# Designing a minibinder for a stress-response barrel protein

The target is a stress-response A/B barrel domain-containing protein from Marchantiales.

Target sequence: MATGVSMESNALRHIVMIKVADKENIVKMLQKLEILGEGIPGVQWNTFTVNTDIGLIETNYDMVLTIDFPDKKNFFEYQTHPVHVALVEASTPLIASFSVIEFYLAPKQ

Starting binder: MSLEEIRAIARGYLAIIREYDEQIDPLRERLARAESEGGSEEEIASLEAQIETLYRGMRPPAKGLMDVLFFNDNQ

Backbone model:
């Protein structure tokens, strides 16, 4: 294979920004997402982080989940995994709204 | 229930889920190979059905995991 060109898929970042329906649940949701971030069998990610908004702007989202996947294949394996399906179902009544983006990470220089 | 007790129960459900995923992995490999190498439609459909059956079997422990995480929160 050519040394200057990777034949591997690019890593991607998946970001979910969440407005929580009842803001008193933010800390509990953070703790539960951190437990899931310890790992799901059959799903691989490079990093899984959850952070809360620091409250400088009232209309901001409340939480952000950031997952870096090694490639697009791992992202789709997560998205279709029954644990993720169950997570979406369980979390839907707790979420007022969310916004999602995925993008490829630049190869390290 | 304490956070540590929640973690312990959650890990129990994750262990069940792992047993399903260990059966799915080789089927996924066979399916990917059959699709890329022009395997028969019958082989592809059979592999897809086997994987779907295993995913359906994973649904109860996946729900149990979410129940522990989201319904057993302290008030």
């Amino acid at each position: 294979m050519a040394t200057g060109v990777s034949m591997e898929s690019n890593a991607l970042r998946h970001i979910v920004m969440i407005k929580v329906a009842d803001k008193e649940n933010i800390v509990k949701m953070l703790q539960k997402l951190e437990i899931l971030g310890e790992g799901i069998p059959g799903v691989q990610w490079n990093t899984f982080t959850v952070n809360t908004d620091i409250g400088l702007i009232e209309t901001n989202y409340d939480m952000v989940l950031t997952i870096d996947f090694p490639d697009k294949k791992n992202f789709f394996e997560y998205q279709t995994h029954p644990v993720h399906v169950a997570l979406v179902e369980a979390s839907t009544p707790l979420i007022a709204s969310f916004s999602v983006i995925e993008f490829y990470l630049a190869p390290k220089q | 229930m304490s956070l540590e007790e929640i973690r312990a129960i959650a890990r129990g459900y994750l262990a069940i889920i792992r047993e399903y995923d260990e059966q799915i992995d080789p089927l996924r490999e066979r399916l990917a190979r059959a699709e890329s190498e022009g395997g028969s439609e019958e082989e592809i459909a059979s592999l897809e059905a086997q994987i779907e059956t295993l995913y359906r079997g994973m649904r109860p422990p996946a729900k149990g995991l979410m129940d522990v995480l989201f319904f057993n929160d302290n008030q």

All structures and binding effects described here are predicted by computer rather than measured in a laboratory.

## 1. What do R7M, D21S and M58L do together?

In the binder's first helix, R7 forms a salt bridge with target E38, and D21 rests against target P41 and G42. In its second helix, M58 touches target H81 and P82.

The combination is predicted to be harmless, and the starting design remains the running best. M7 trades the salt bridge for contact with target I35, S21 hydrogen-bonds to the backbone of P41 and G42, and L58 keeps only P82. Gains and losses may cancel.

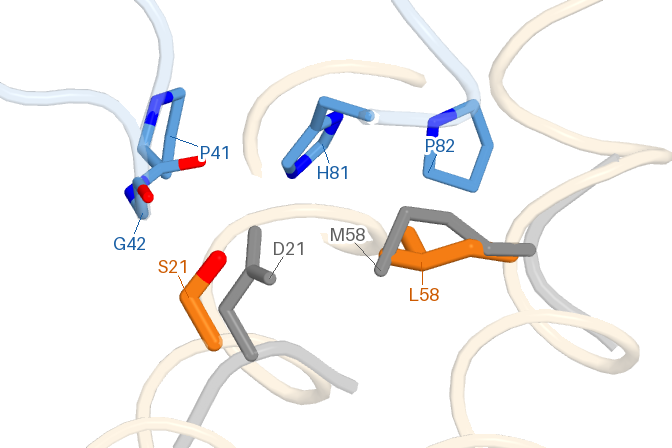
D21S and M58L beside target P41, G42, H81 and P82, with old side chains in gray, new ones in orange and target residues in blue. Only one of the repeated predictions is pictured each time, with dashes for its possible hydrogen bonds; the discussion ignores those that don't recur across predictions.

## 2. Does A10V change anything?

Binder A10, in the first helix, has no consistent contact with the target. Valine leaves predicted binding about the same and is not kept. It reaches target I35, but this extra nonpolar contact apparently adds little.

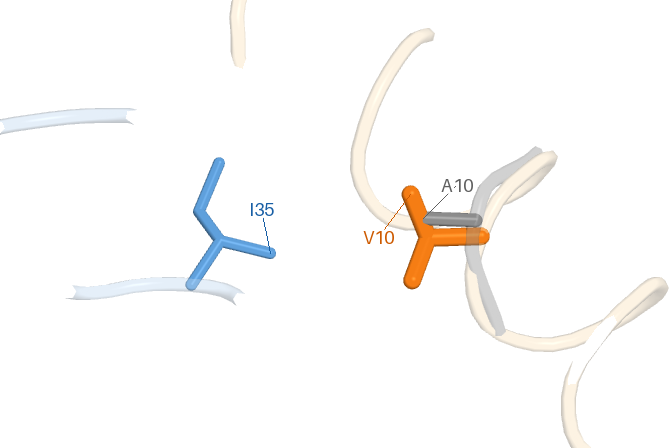
A10V next to target I35.

## 3. How do M58N, K63V and M66W fare?

These mutations all lie in the binder's second helix. M58 contacts target H81 and P82, K63 grazes target A86, and M66 nestles among target L36, A86, L87 and A90.

The variant is a far poorer predicted binder and is dropped. It cannot be placed reliably on the target, so its contacts are unknown. A polar asparagine or a bulky tryptophan could spoil the methionines' packing, but no single mutation can be blamed.

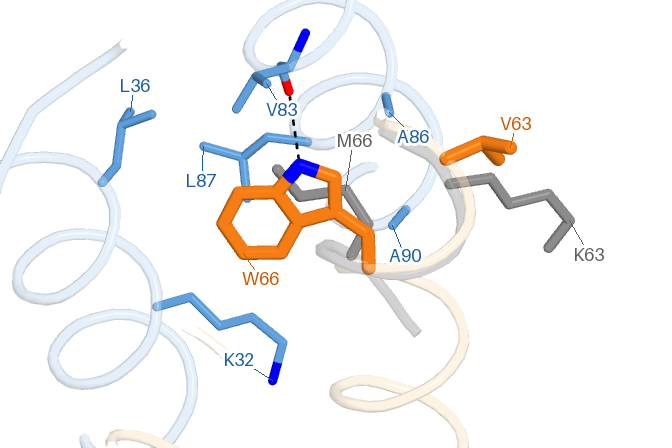
M66W and K63V with target K32, L36, V83, A86, L87 and A90.

## 4. What does M58H do on its own?

Histidine replaces the binder methionine that lies against target H81 and P82. This is predicted to destabilize the complex severely, so M58 stays. No dependable bound structure emerges, but a rigid, polar ring may be a poor substitute for a flexible, nonpolar chain here.

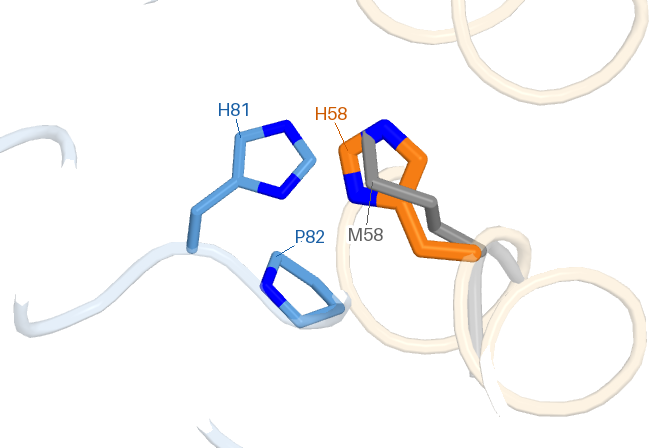
M58H beside target H81 and P82.

## 5. What comes of R7H, M66V and L69A?

Binder R7 pairs with target E38, M66 covers the nonpolar patch around target L36 and L87, and L69 leans on target K32 and I35.

Together, the mutations are predicted to impair binding greatly, and they are discarded. H7 has no lasting contact, V66 loses target L36 and A90, and A69 retains only I35. The salt bridge from binder D73 to K32 also disappears. The smaller side chains probably leave nonpolar surface uncovered, though the change at position 7 may contribute.

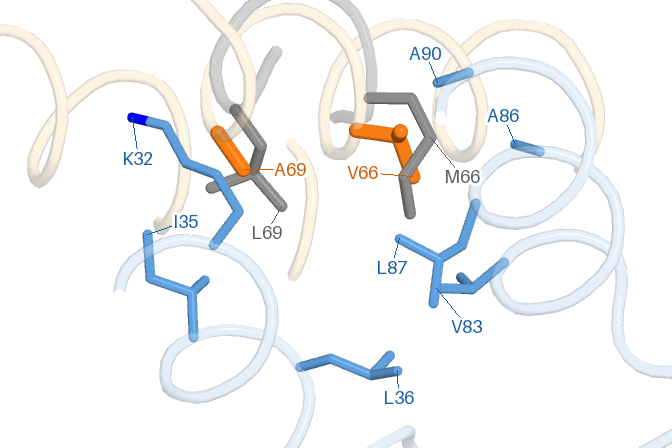
M66V and L69A facing target residues including K32, I35, L36 and A90.

## 6. What is the effect of L14H, Y20F and R28K?

Along the binder's first helix, L14 touches target P41, Y20 has no regular partner, and R28 lies against target E77 in a salt bridge.

This set is predicted to be harmful, so the starting design stands. H14 keeps P41 and adds a hydrogen bond to the backbone of target G39, while F20 stays unengaged. K28 preserves the salt bridge without the packing, and binder L65 loses target V83. The lost packing may outweigh the new bond.

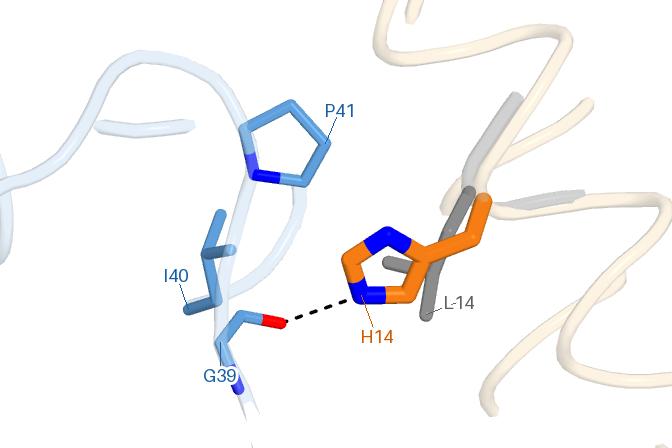
L14H near target G39, I40 and P41.

## 7. Does the extra carbon in D21E matter?

Binder D21 sits against the target loop at P41 and G42, and glutamate carries the same charge on a longer chain.

The mutation is predicted to improve binding, and this variant becomes the running best. E21 holds on to the loop and also hydrogen-bonds to target H81, although binder L65 loses its packing against target V83. The added reach probably lets the side chain span this site more comfortably.

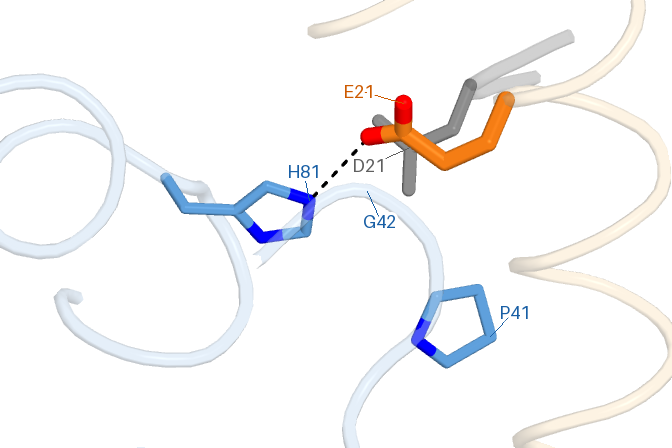
D21E with target P41, G42 and H81.

## 8. What happens when E21R reverses the charge?

Binder E21 now links target P41 and G42 with H81. Arginine makes little difference to predicted binding, so E21 is retained.

R21 keeps G42, gives up P41 and H81, and forms a salt bridge with target E77, as does binder R28. Elsewhere, binder L65 regains target V83 and binder M58 loses H81. It seems a long side chain of either charge can find a partner here.

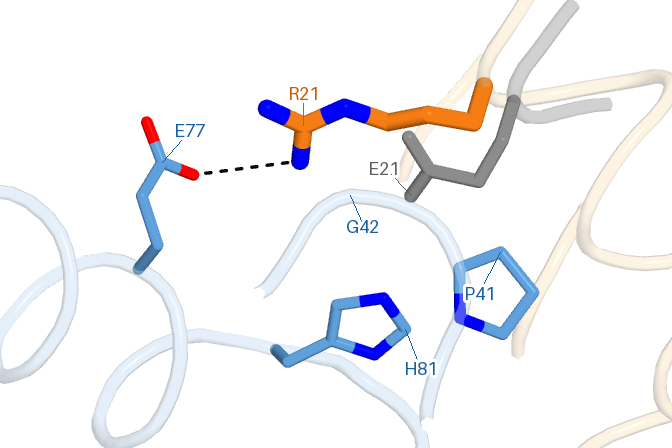
E21R among target P41, G42, E77 and H81.

## 9. How does the complex respond to D73E?

Near the end of the binder's second helix, D73 forms a salt bridge with target K32. Lengthening it is predicted to be harmless but brings no gain, and D73 stays.

E73 makes no steady contact, while binder I6 now touches K32. Either the salt bridge is worth little or the new packing compensates.

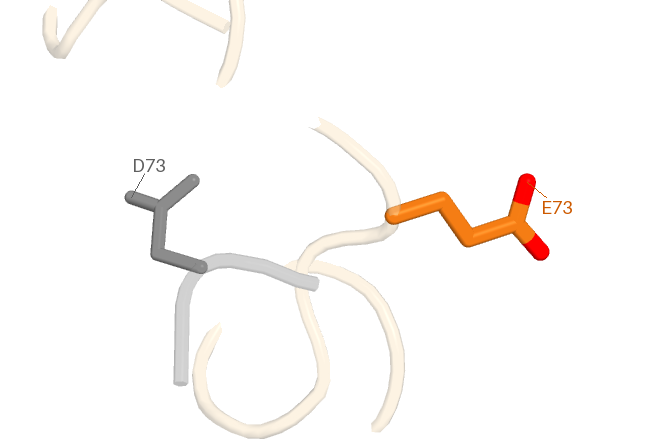
D73E, with the old binder overlaid on the new pose and no target residue near enough to draw.

## 10. What does L3M do?

Binder L3, at the start of the first helix, rests on target Q31. The methionine variant is about as good a predicted binder and is not adopted. M3 touches the same glutamine, suggesting that either nonpolar chain can do this job.

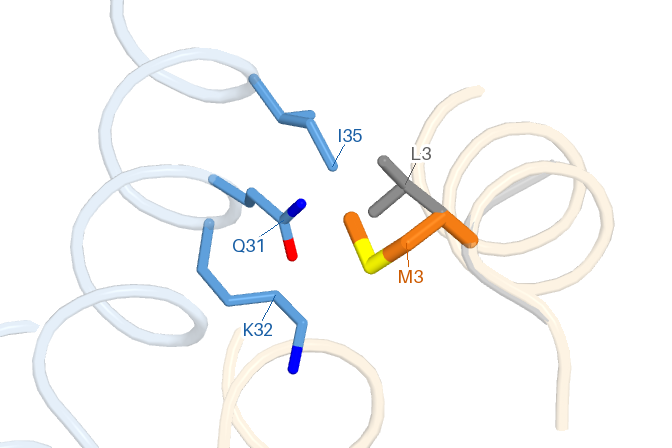
L3M alongside target Q31, K32 and I35.

## 11. Where do R28I, M58L and F71L lead?

In the running best, binder R28 and F71 have no consistent target contacts, while M58 meets target H81 and P82.

The combination is predicted to destabilize the complex and is set aside. I28 and L71 gain no partners, and L58 loses H81. That loss may matter, but M58L was tolerated alongside different mutations in variant 1, so the contacts do not settle the cause.

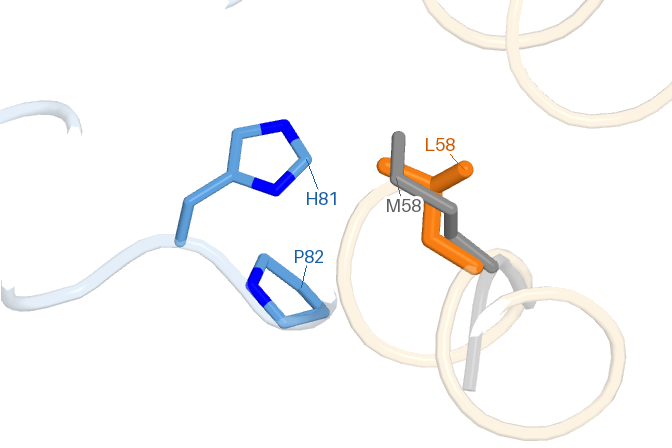
M58L against target H81 and P82.

## 12. What follows from A32D, K63V and Q75N?

Neither A32 in the binder's first helix nor Q75 at its tail regularly touches the target, and binder K63 only brushes target A86.

This variant is a better predicted binder, and all three mutations enter the running best. D32 forms a salt bridge with target K73, V63 still just skims A86, and N75 remains free. The new charge pair is a plausible contributor, but this comparison cannot apportion the credit.

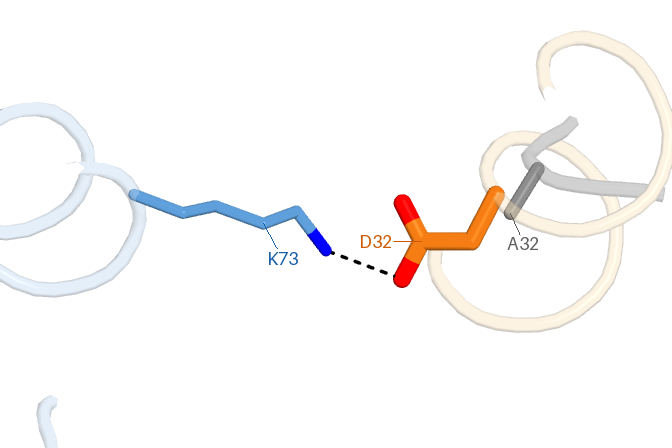
A32D and target K73.

## 13. How do L14F, E21D and D32A play out?

Binder L14 now lightly touches target G39 and P41. The other mutations restore starting residues, replacing E21, which contacts target P41, G42 and H81, and D32, which pairs with target K73.

The set is predicted to impair binding and is not carried forward. F14 finds target L36 and I40, D21 still hydrogen-bonds to H81 but loses P41, and A32 gives up the salt bridge. The reversions may explain the decline, although the phenylalanine could carry its own cost.

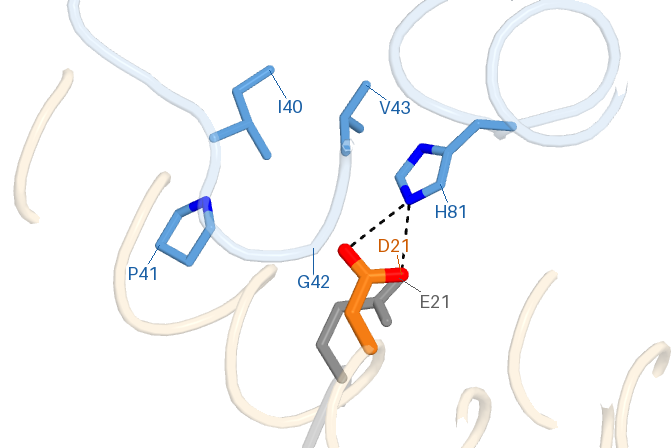
E21D with target I40, P41, G42, V43 and H81.

## 14. Does reverting with V63K make a difference?

Binder V63 makes only glancing contact with target A86. Restoring lysine is predicted to be harmful, so valine stays, and it probably contributed to the gain in variant 12.

K63 has no stable partner, and binder D32 now sits near the like charge of target E77. The contacts at position 63 are too slight to explain the result.

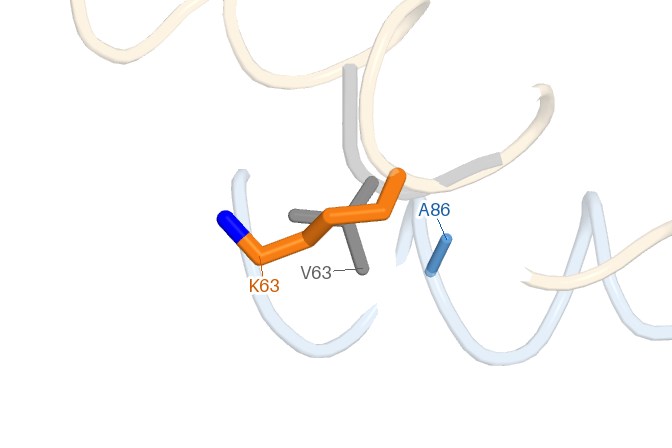
V63K near target A86.

## 15. What does an aromatic ring do in R7Y?

Binder R7 lies along target I35 and forms a salt bridge with target E38. Tyrosine is predicted to destabilize the complex greatly and is rejected.

Y7 keeps I35 but loses the salt bridge, and binder L3 leaves target Q31. Methionine also lacked that bridge in variant 1, with no overall predicted penalty, so the ring's bulk and stiffness may matter as well as the missing charge.

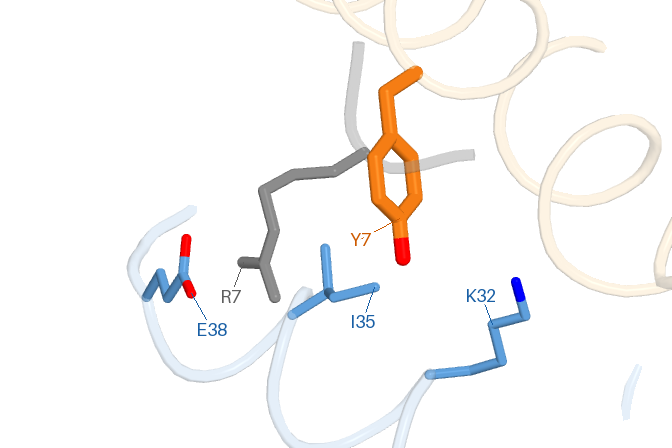
R7Y beside target K32, I35 and E38.

## 16. What happens with D32A, A62I and M66L?

Binder D32 pairs with target K73, A62 sits against target P82 and V83, and M66 spans target L36, A86, L87 and A90.

The result is a much poorer predicted binder, leaving the running best unchanged. The salt bridge goes, L66 misses L36, and I62 keeps the same neighbors. Binder Y55 and M58 both lose target H81, perhaps because the larger isoleucine props the helix away. Any of the mutations could share responsibility.

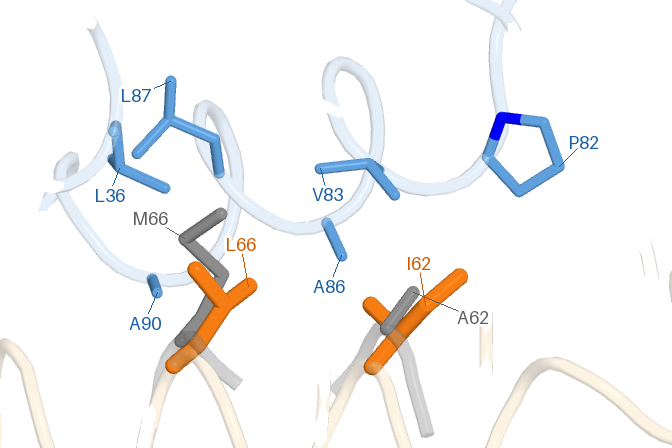
M66L and A62I with target L36, P82, V83, A86, L87 and A90.

## 17. How does M66I fare alone?

This time only binder M66 changes, on its patch of target L36, A86, L87 and A90. Isoleucine is predicted to impair binding, so methionine remains.

I66 picks up target V83 but loses L36 and A90. Binder L3, I17 and Y55 also lose target Q31, V83 and H81, respectively. Valine and leucine missed L36 too, which suggests that reaching it takes a long, unbranched chain.

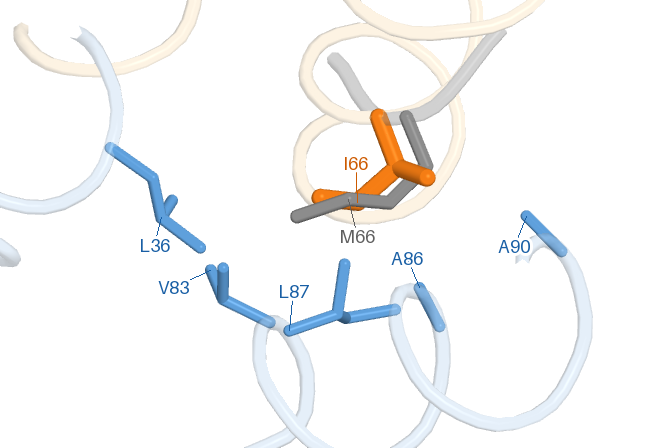
M66I among target L36, V83, A86, L87 and A90.

## 18. What does adding a charge with L65R do?

Binder L65, in the second helix, only grazes target L36 and V83. Arginine is predicted to be very harmful and is not kept.

The variant has no trustworthy bound arrangement to inspect. A charge may be costly beside these nonpolar residues, or the leucine may help hold the binder's own helices together.

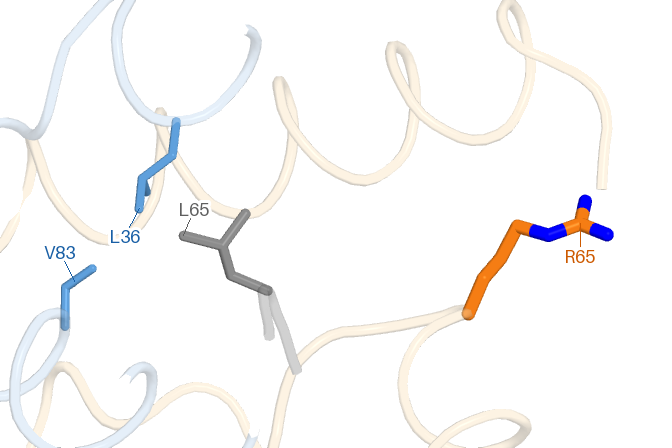
L65R near target L36 and V83, with the variant overlaid on the earlier design's pose.

## What does this target want from a binder?

The best design overall is variant 12, which carries D21E, A32D, K63V and Q75N. It is a far better predicted binder than the starting design, and its interface is modelled with confidence.

Final binder: MSLEEIRAIARGYLAIIREYEEQIDPLRERLDRAESEGGSEEEIASLEAQIETLYRGMRPPAVGLMDVLFFNDNN

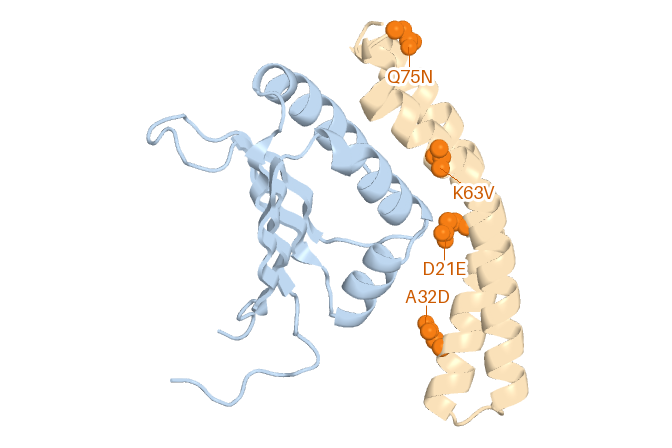
The final complex, with the target in pale blue, the binder in pale orange and side chains that differ from the start as orange spheres.

The predictions favor a largely nonpolar face on the binder's second helix. Y55, M58 and A62 cover the target stretch from H81 to V83, while M66, L69 and F70 cover the surface around target K32, I35, L36, L87 and A90. Flexible methionine is preferred at 58 and 66, and valine does better than lysine at 63 despite minimal contact.

On the first helix, they favor polar side chains around the packing of binder I17 and R18 against target P41. Arginine suits position 7, opposite target E38, and a long glutamate or arginine suits 21. Aspartate at 32, facing target K73, may help, though it is never tested alone. The conservative mutations at binder positions 3, 10 and 73 make little predicted difference.

The predictions argue against tyrosine at binder position 7, histidine at 58, arginine at 65 and isoleucine at 66. Combined mutations also cast doubt on asparagine at 58, other branched or bulky residues at 66, a larger side chain at 62 and a smaller one at 69.